The surface we are looking at is a helical patch on an AMP-binding protein from Streptomyces, possibly a single domain of it. It is polar and rich in arginine, and a nanobody lies across it.

Here is the target: MNHGDPRTLTFLFEECARRLPGHAALEFEGELLSYGELNRSASRLDHFLRNSGGVRPDDRVAILVRRPPDVVIAMLATLKAGGAYVPLDPDNPPGVTQRIVEDVAPKGVAVEHRAIVNTLMWRNS

And here is the starting nanobody: EVQLVESGGGVVQPGGSLRLSCVASRITDSDDWMAWYRQTPGNQRDWLATITDDGHPNYADSVKGRFTVSRDNAKNTVYLQMNSLRPEDTALYYCRDIDNHYWGQGTLVTVSS

Predicted structure:
Amino acid sequence: MNHGDPRTLTFLFEECARRLPGHAALEFEGELLSYGELNRSASRLDHFLRNSGGVRPDDRVAILVRRPPDVVIAMLATLKAGGAYVPLDPDNPPGVTQRIVEDVAPKGVAVEHRAIVNTLMWRNS
Amino acid sequence: EVQLVESGGGVVQPGGSLRLSCVASRITDSDDWMAWYRQTPGNQRDWLATITDDGHPNYADSVKGRFTVSRDNAKNTVYLQMNSLRPEDTALYYCRDIDNHYWGQGTLVTVSS
Repeated sequence: MNHGDPRTLTFLFEECARRLPGHAALEFEGELLSYGELNRSASRLDHFLRNSGGVRPDDRVAILVRRPPDVVIAMLATLKAGGAYVPLDPDNPPGVTQRIVEDVAPKGVAVEHRAIVNTLMWRNS
Repeated sequence: EVQLVESGGGVVQPGGSLRLSCVASRITDSDDWMAWYRQTPGNQRDWLATITDDGHPNYADSVKGRFTVSRDNAKNTVYLQMNSLRPEDTALYYCRDIDNHYWGQGTLVTVSS
């Protein structure tokens, strides 16, 4: 059994979302998110990564996101699009973050959109 | 299970207009994000437009300014208004439910003199 394969992870998650959509998958600060909710949000982001972001299989997608639920959504969406995610620490100084982005050369950077919970923005690098 | 039915395709002259409709056959969740694609023979389906649950549109560069996506949630229907049509817009047009990954059967648009 290949537990680290990204296609295995997305398949198992999608099966949970199909079979158990109302079951809690994530808790953060008293907020419960179901498998169905996470899969829905990840599918929407996957759509934009592929179609607006031009993400293709094996592209790198940097994730500069603070809230853990949004990190999970961005990771799942990247895996659904066939890409590899690169988590960035939002507490790094901007110059350190810029250097990492330059070295990794991701296809783009997923960032949180202000004032809208669970809304992520895409920035081409 | 949601079934999507596109309609409104037909034959039109260059510079003409058409309005496509996509109706969900069951009312299950009118808040799904919906998208339009098109396909020519031998090619992948090309994304054209997406409309969010609350009506915010997004467009591919190739159709921005000519096509307008809209929705009427009371009718469980999504529309694609196509203006200034060109021969290269000739294709089979599909709607898609982004949240649940359903596709319609398609409606044919032919732009020809």

Everything I say about structures and binding is computed, with nothing measured. Numbering runs sequentially along each chain, without an antibody scheme. Mutations are always in the binder, and each design is compared with the baseline, the best one so far.

At the outset, the binder's Asp29, Asp32 and Asp99 form salt bridges with target Arg40. Target Arg44 meets Asp31, Trp33 and Asp99, while target His47 lies against Trp47, Thr50 and Ile98. The binder's His101 hydrogen-bonds to target Ser43.

We begin in CDR3 with p.His101Thr, which is predicted to stabilize the complex. The histidine's hydrogen bond goes, and threonine only grazes target Glu14 and Ser43. Asp29 and Asp99 also lose their bridges to target Arg40, so the contacts don't explain the gain. Thr101 enters the baseline.

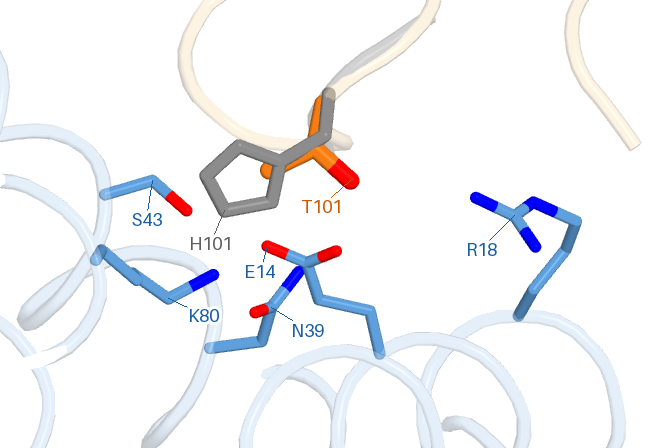
Here is p.His101Thr near target Glu14 and Ser43, with the old binder laid onto the new pose, the old side chain gray, the new one orange and target residues blue. These views use one predicted model apiece and draw its polar contacts as dashes; the discussion ignores those that don't recur across predictions.

The design p.Asp32Gln+p.Asp53Glu ranks higher. Position 32, in CDR1, only brushes target Arg44 before and after. In CDR2, Asp53 hardly reached that arginine, but Glu53 forms a salt bridge with it, plausibly thanks to its extra methylene. Elsewhere, Asp99 regains target Arg40, Trp33 rests against target His47, and the Thr101 backbone bonds to target Arg18. Neither mutation can take sole credit, and we keep both.

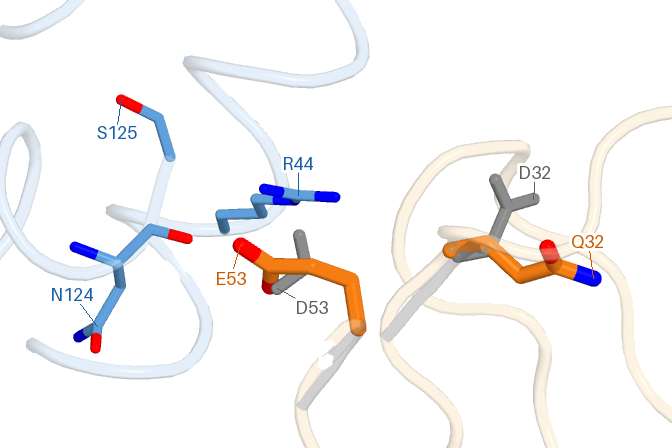
The mutations p.Asp32Gln+p.Asp53Glu are shown with target Arg44.

With p.Ala35Met+p.Asp99Ser, the ranking falls far lower, and no reliable pose emerges. Ala35, in CDR1, lightly touched target His47. Asp99, in CDR3, bridged target Arg40 and Arg44 and made a backbone hydrogen bond to target Asn39. Serine lacks the charge for those bridges, though the bulkier methionine may also contribute. The baseline stays.

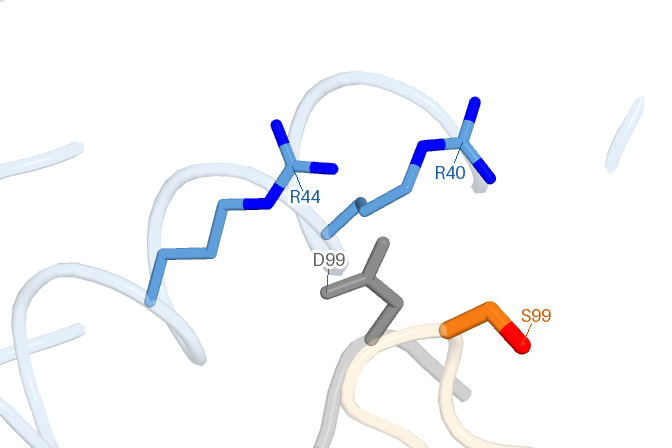
This is p.Asp99Ser beside target Arg40 and Arg44.

Next, p.Asp99His+p.Thr101Ile is predicted to destabilize the complex greatly, leaving its arrangement uncertain. Histidine removes the negative charge between the target's arginines. Isoleucine removes the hydroxyl of Thr101, which sat against target Glu14 and hydrogen-bonded to target Arg18. Either loss could matter, and we keep neither mutation.

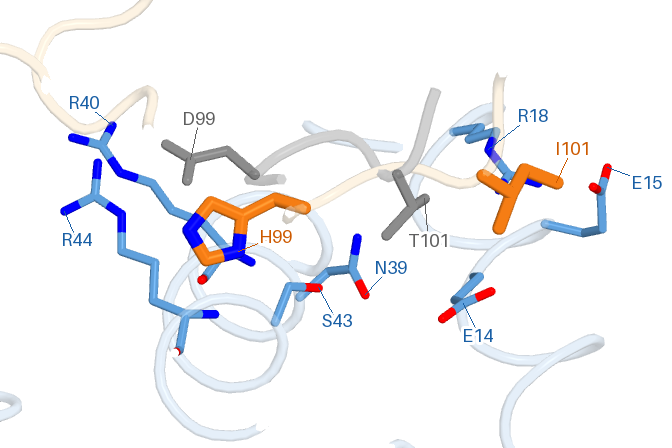
The p.Asp99His+p.Thr101Ile variant is laid onto the earlier pose, near target Glu14, Arg18, Arg40 and Arg44.

At the base of CDR3, p.Arg96His ranks higher. The binder's Arg96 sat close to target Arg50, positive against positive. His96 makes no lasting contact with the target, so the likely benefit is relief of repulsion. The Ile98 backbone now bonds to target Ser43, and Thr101 trades a hydrogen bond to target Arg18 for one to Asn39, keeping its backbone bond to Arg18. His96 is carried forward.

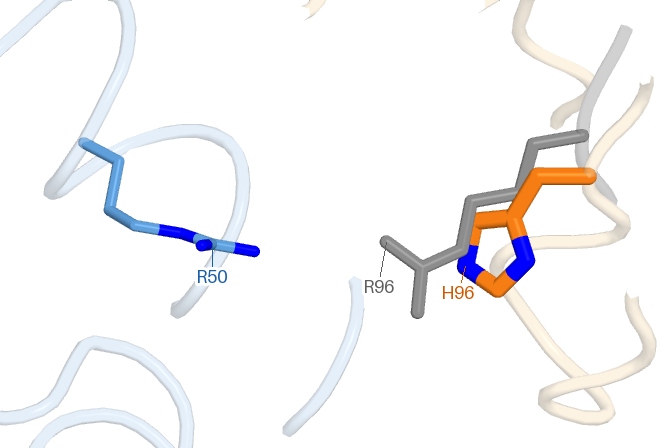
Here p.Arg96His appears with target Arg50.

The pair p.Glu53Asp+p.Thr101Phe ranks far lower. Glu53 by now only skims target Arg44, and Asp53 has no stable partner. Phe101 leans on target Ser43 but gives up threonine's contacts with Glu14, Arg18 and Asn39. The backbone bonds of neighboring Ile98 and Asp99 disappear too. I suspect the ring unseats the loop, although the pairing prevents proof. We retain the baseline.

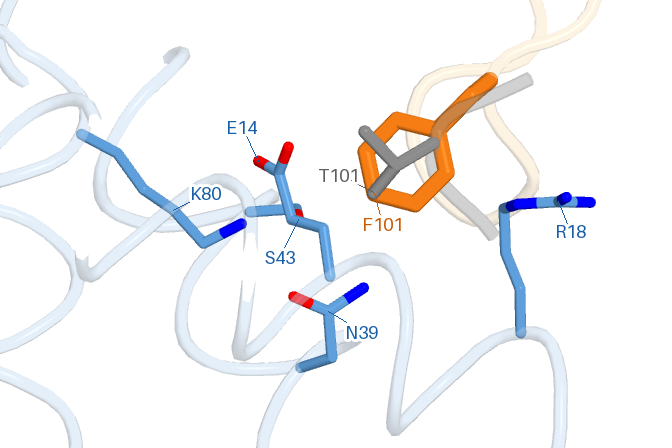
This view shows p.Thr101Phe among target Glu14, Arg18, Asn39 and Ser43.

On its own, p.Asp99Phe is predicted to destabilize the complex severely. A large, neutral ring replaces the carboxylate that bridged target Arg40 and Arg44, and the binder has no convincing placement. This isolates position 99 and suggests that the arginines need their acidic partner. Asp99 stays.

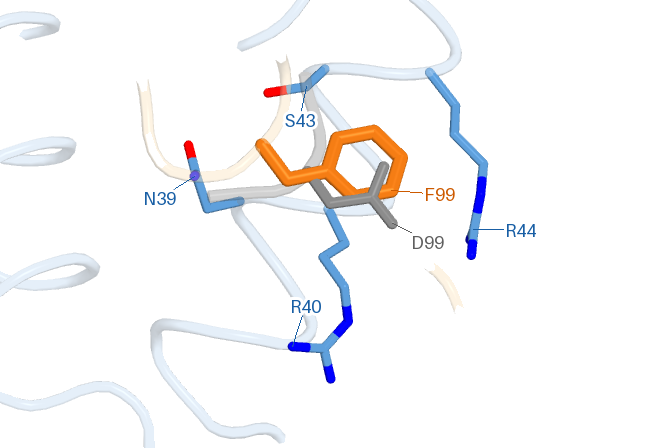
We see p.Asp99Phe with target Asn39, Arg40, Ser43 and Arg44.

One residue away, p.Ile98His ranks far lower, without a dependable pose. Ile98 nestled against target Ser43, Arg44 and His47, with its backbone bonded to Ser43. A flat, polar ring probably cannot reproduce the fit of that branched hydrocarbon, so isoleucine remains.

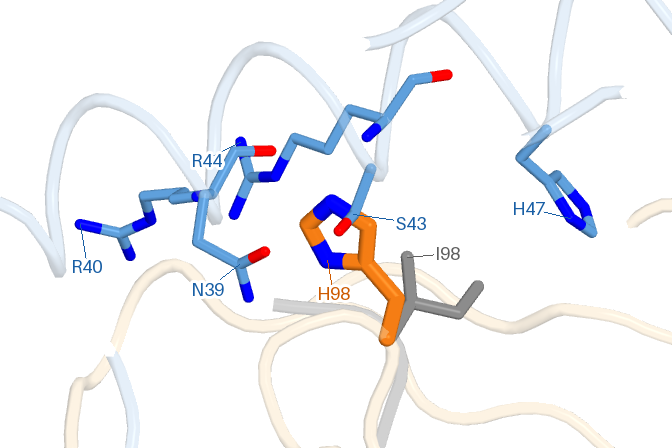
The p.Ile98His variant is laid onto the earlier pose, beside target Ser43, Arg44 and His47.

For p.Trp33Glu+p.Asp99Glu, the prediction is strong destabilization and an unresolved pose. Trp33, in CDR1, laid its broad ring against target Arg44, a surface glutamate cannot supply. Glu99 keeps the charge that paired with the arginines but carries it farther out. Extra acid is apparently not enough, though we can't separate lost packing from altered reach. Both are dropped.

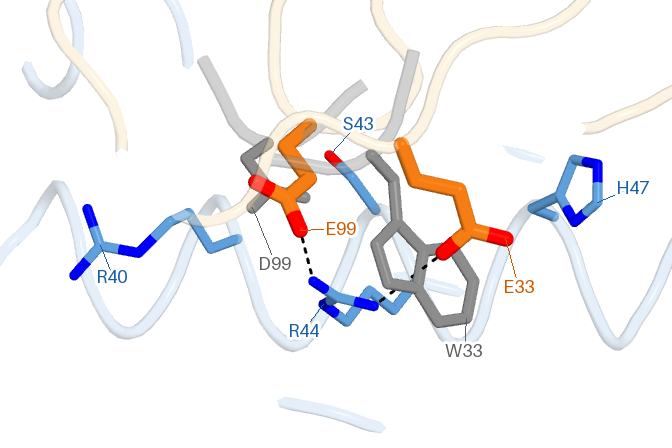
Here is p.Trp33Glu+p.Asp99Glu near target Arg40, Arg44 and His47.

The design p.Tyr102Phe ranks about level with the baseline. At this end of CDR3, either ring rests against target Arg18, so the tyrosine hydroxyl seems to add little. We stay with Tyr102.

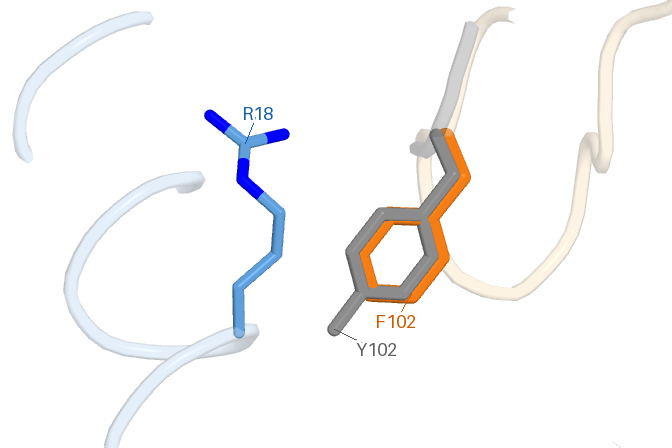
This is p.Tyr102Phe next to target Arg18.

Now take p.Gln32Asp+p.Asn100Lys, which is predicted to stabilize the complex. Position 32 returns to aspartate and still only grazes target Arg44. Lys100, like the asparagine before it, just brushes target Arg18 and Asn39. Thr101 gains a hydrogen bond to target Ser43, while Asp31 loses a salt bridge to target Arg40. The mutated residues' own contacts don't account for the improvement. Both join the baseline.

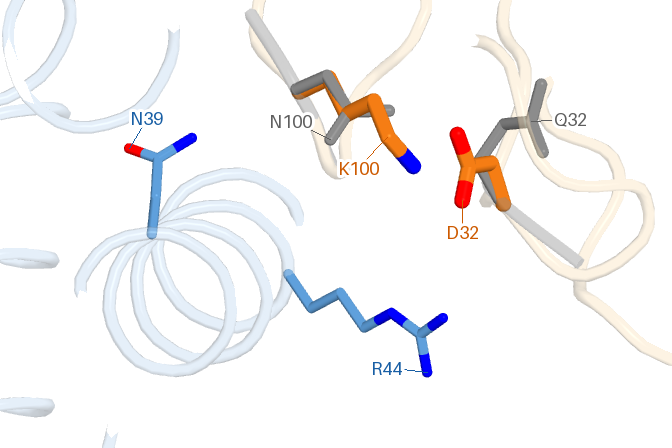
The mutations p.Gln32Asp+p.Asn100Lys are drawn with target Asn39 and Arg44.

Then p.Ile98Leu+p.Thr101Ile ranks far lower, and the binder cannot be placed with confidence. Leucine moves the branch point of the side chain that fitted against target Ser43, Arg44 and His47. Isoleucine keeps threonine's branching but lacks a hydroxyl, where Thr101 hydrogen-bonded to target Asn39 and Ser43. Either change could be responsible, and the baseline holds.

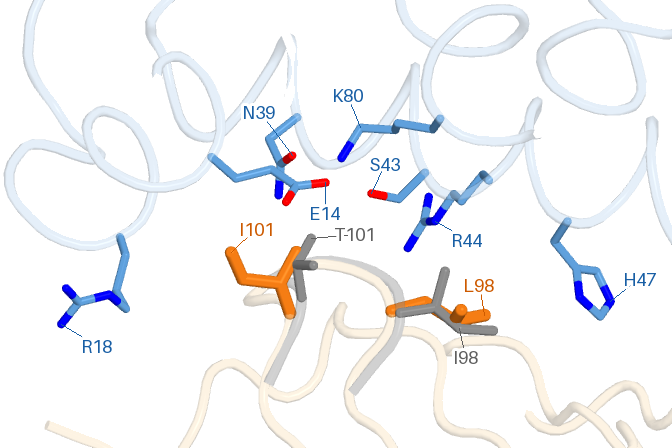
Here p.Ile98Leu+p.Thr101Ile is shown among target Asn39, Ser43, Arg44 and His47.

Over in CDR2, p.Thr50Phe is predicted to destabilize the complex substantially. Thr50 both touched and hydrogen-bonded to target His47, whereas Phe50 makes only glancing contact with target Phe48. The pose shifts, and Thr101 loses its bond to target Ser43. The ring seems too bulky for this spot, so we keep threonine.

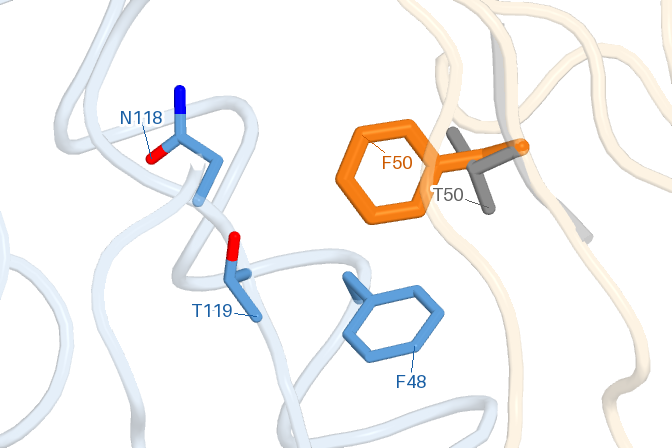
This is p.Thr50Phe near target Phe48, with the old binder laid onto the new pose.

The combination p.Asp99Tyr+p.Lys100Gln ranks far lower and yields no trustworthy pose. Lys100 was only lightly engaged, but Asp99 lay against target Arg40 and bridged to Arg44. Given the phenylalanine result, tyrosine is the likelier cause. Neither is kept.

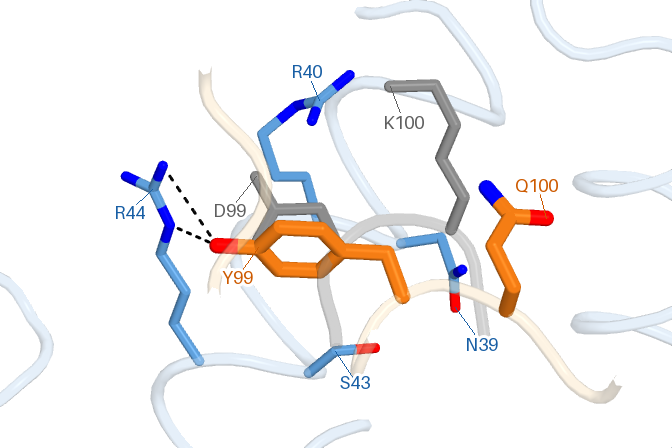
We see p.Asp99Tyr+p.Lys100Gln with target Asn39, Arg40 and Arg44.

With p.Tyr102Thr, predicted stability is essentially unchanged. Threonine lies against target Arg18 as tyrosine did, and Asp99 recovers a bridge to target Arg40. The position apparently doesn't need a ring, but without a gain Tyr102 stays.

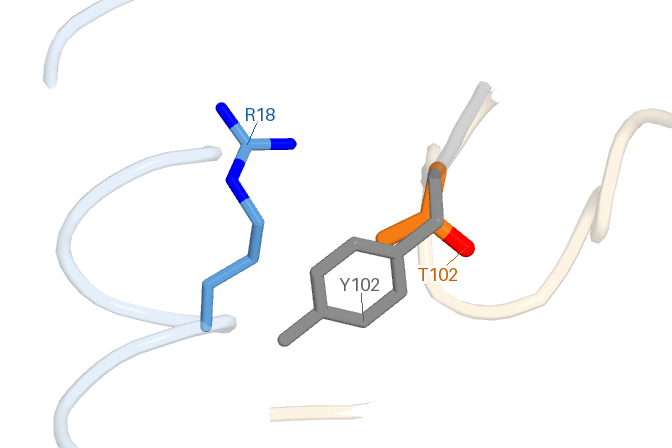
Here is p.Tyr102Thr alongside target Arg18.

The design p.Asp31Gly+p.Thr101Asn ranks lower. In CDR1, Gly31 preserves the backbone hydrogen bond to target Arg44. Asn101, however, holds none of threonine's contacts with target Glu14, Arg18, Asn39 and Ser43. Ile98 and Asp99 lose their backbone bonds, while the binder's Tyr37 gains a hydrogen bond to target Asn51. Polarity alone seems insufficient at 101, although glycine may share the blame. We keep neither.

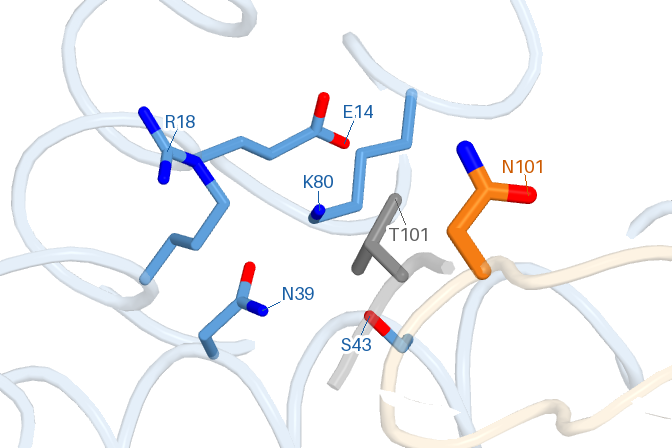
This view shows p.Thr101Asn among target Glu14, Arg18, Asn39 and Ser43.

So the best design is p.Asp53Glu+p.Arg96His+p.Asn100Lys+p.His101Thr, with position 32 back at its original aspartate. It ranks far higher than the start, and its interface is predicted with confidence.

Its sequence is: EVQLVESGGGVVQPGGSLRLSCVASRITDSDDWMAWYRQTPGNQRDWLATITEDGHPNYADSVKGRFTVSRDNAKNTVYLQMNSLRPEDTALYYCHDIDKTYWGQGTLVTVSS

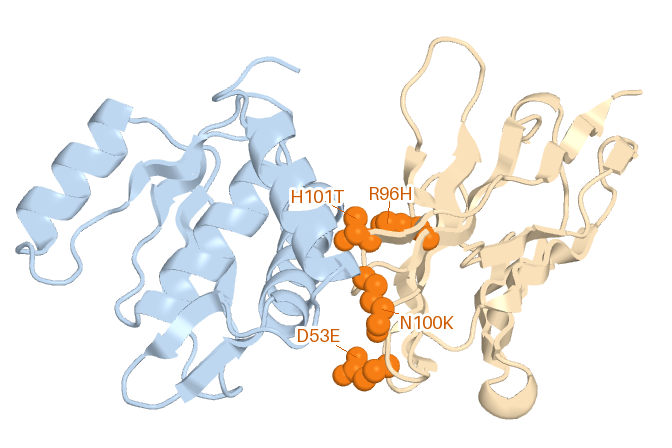
The whole final complex has the target in pale blue, the binder in pale orange and the side chains that differ from the start as orange spheres.

What, then, does this target want? The predictions favor a CDR3 with aspartate at 99, facing target Arg40 and Arg44, and isoleucine at 98, fitted against target Ser43, Arg44 and His47. At 101 they favor threonine, small and hydroxyl-bearing, among target Glu14, Arg18, Asn39 and Ser43, though every replacement for it came with another mutation.

Around that loop, the favored design keeps a small hydrogen-bonding residue at 50 for target His47, Trp33 against target Arg44, and framework Trp47, never varied, against target His47 and Asn51. Position 31 contributes through its backbone, and 102 accepts tyrosine, phenylalanine or threonine. The predictions argue against arginine at 96 near target Arg50, against giving up the aspartate at 99, and against rings at 50, 98 and probably 101.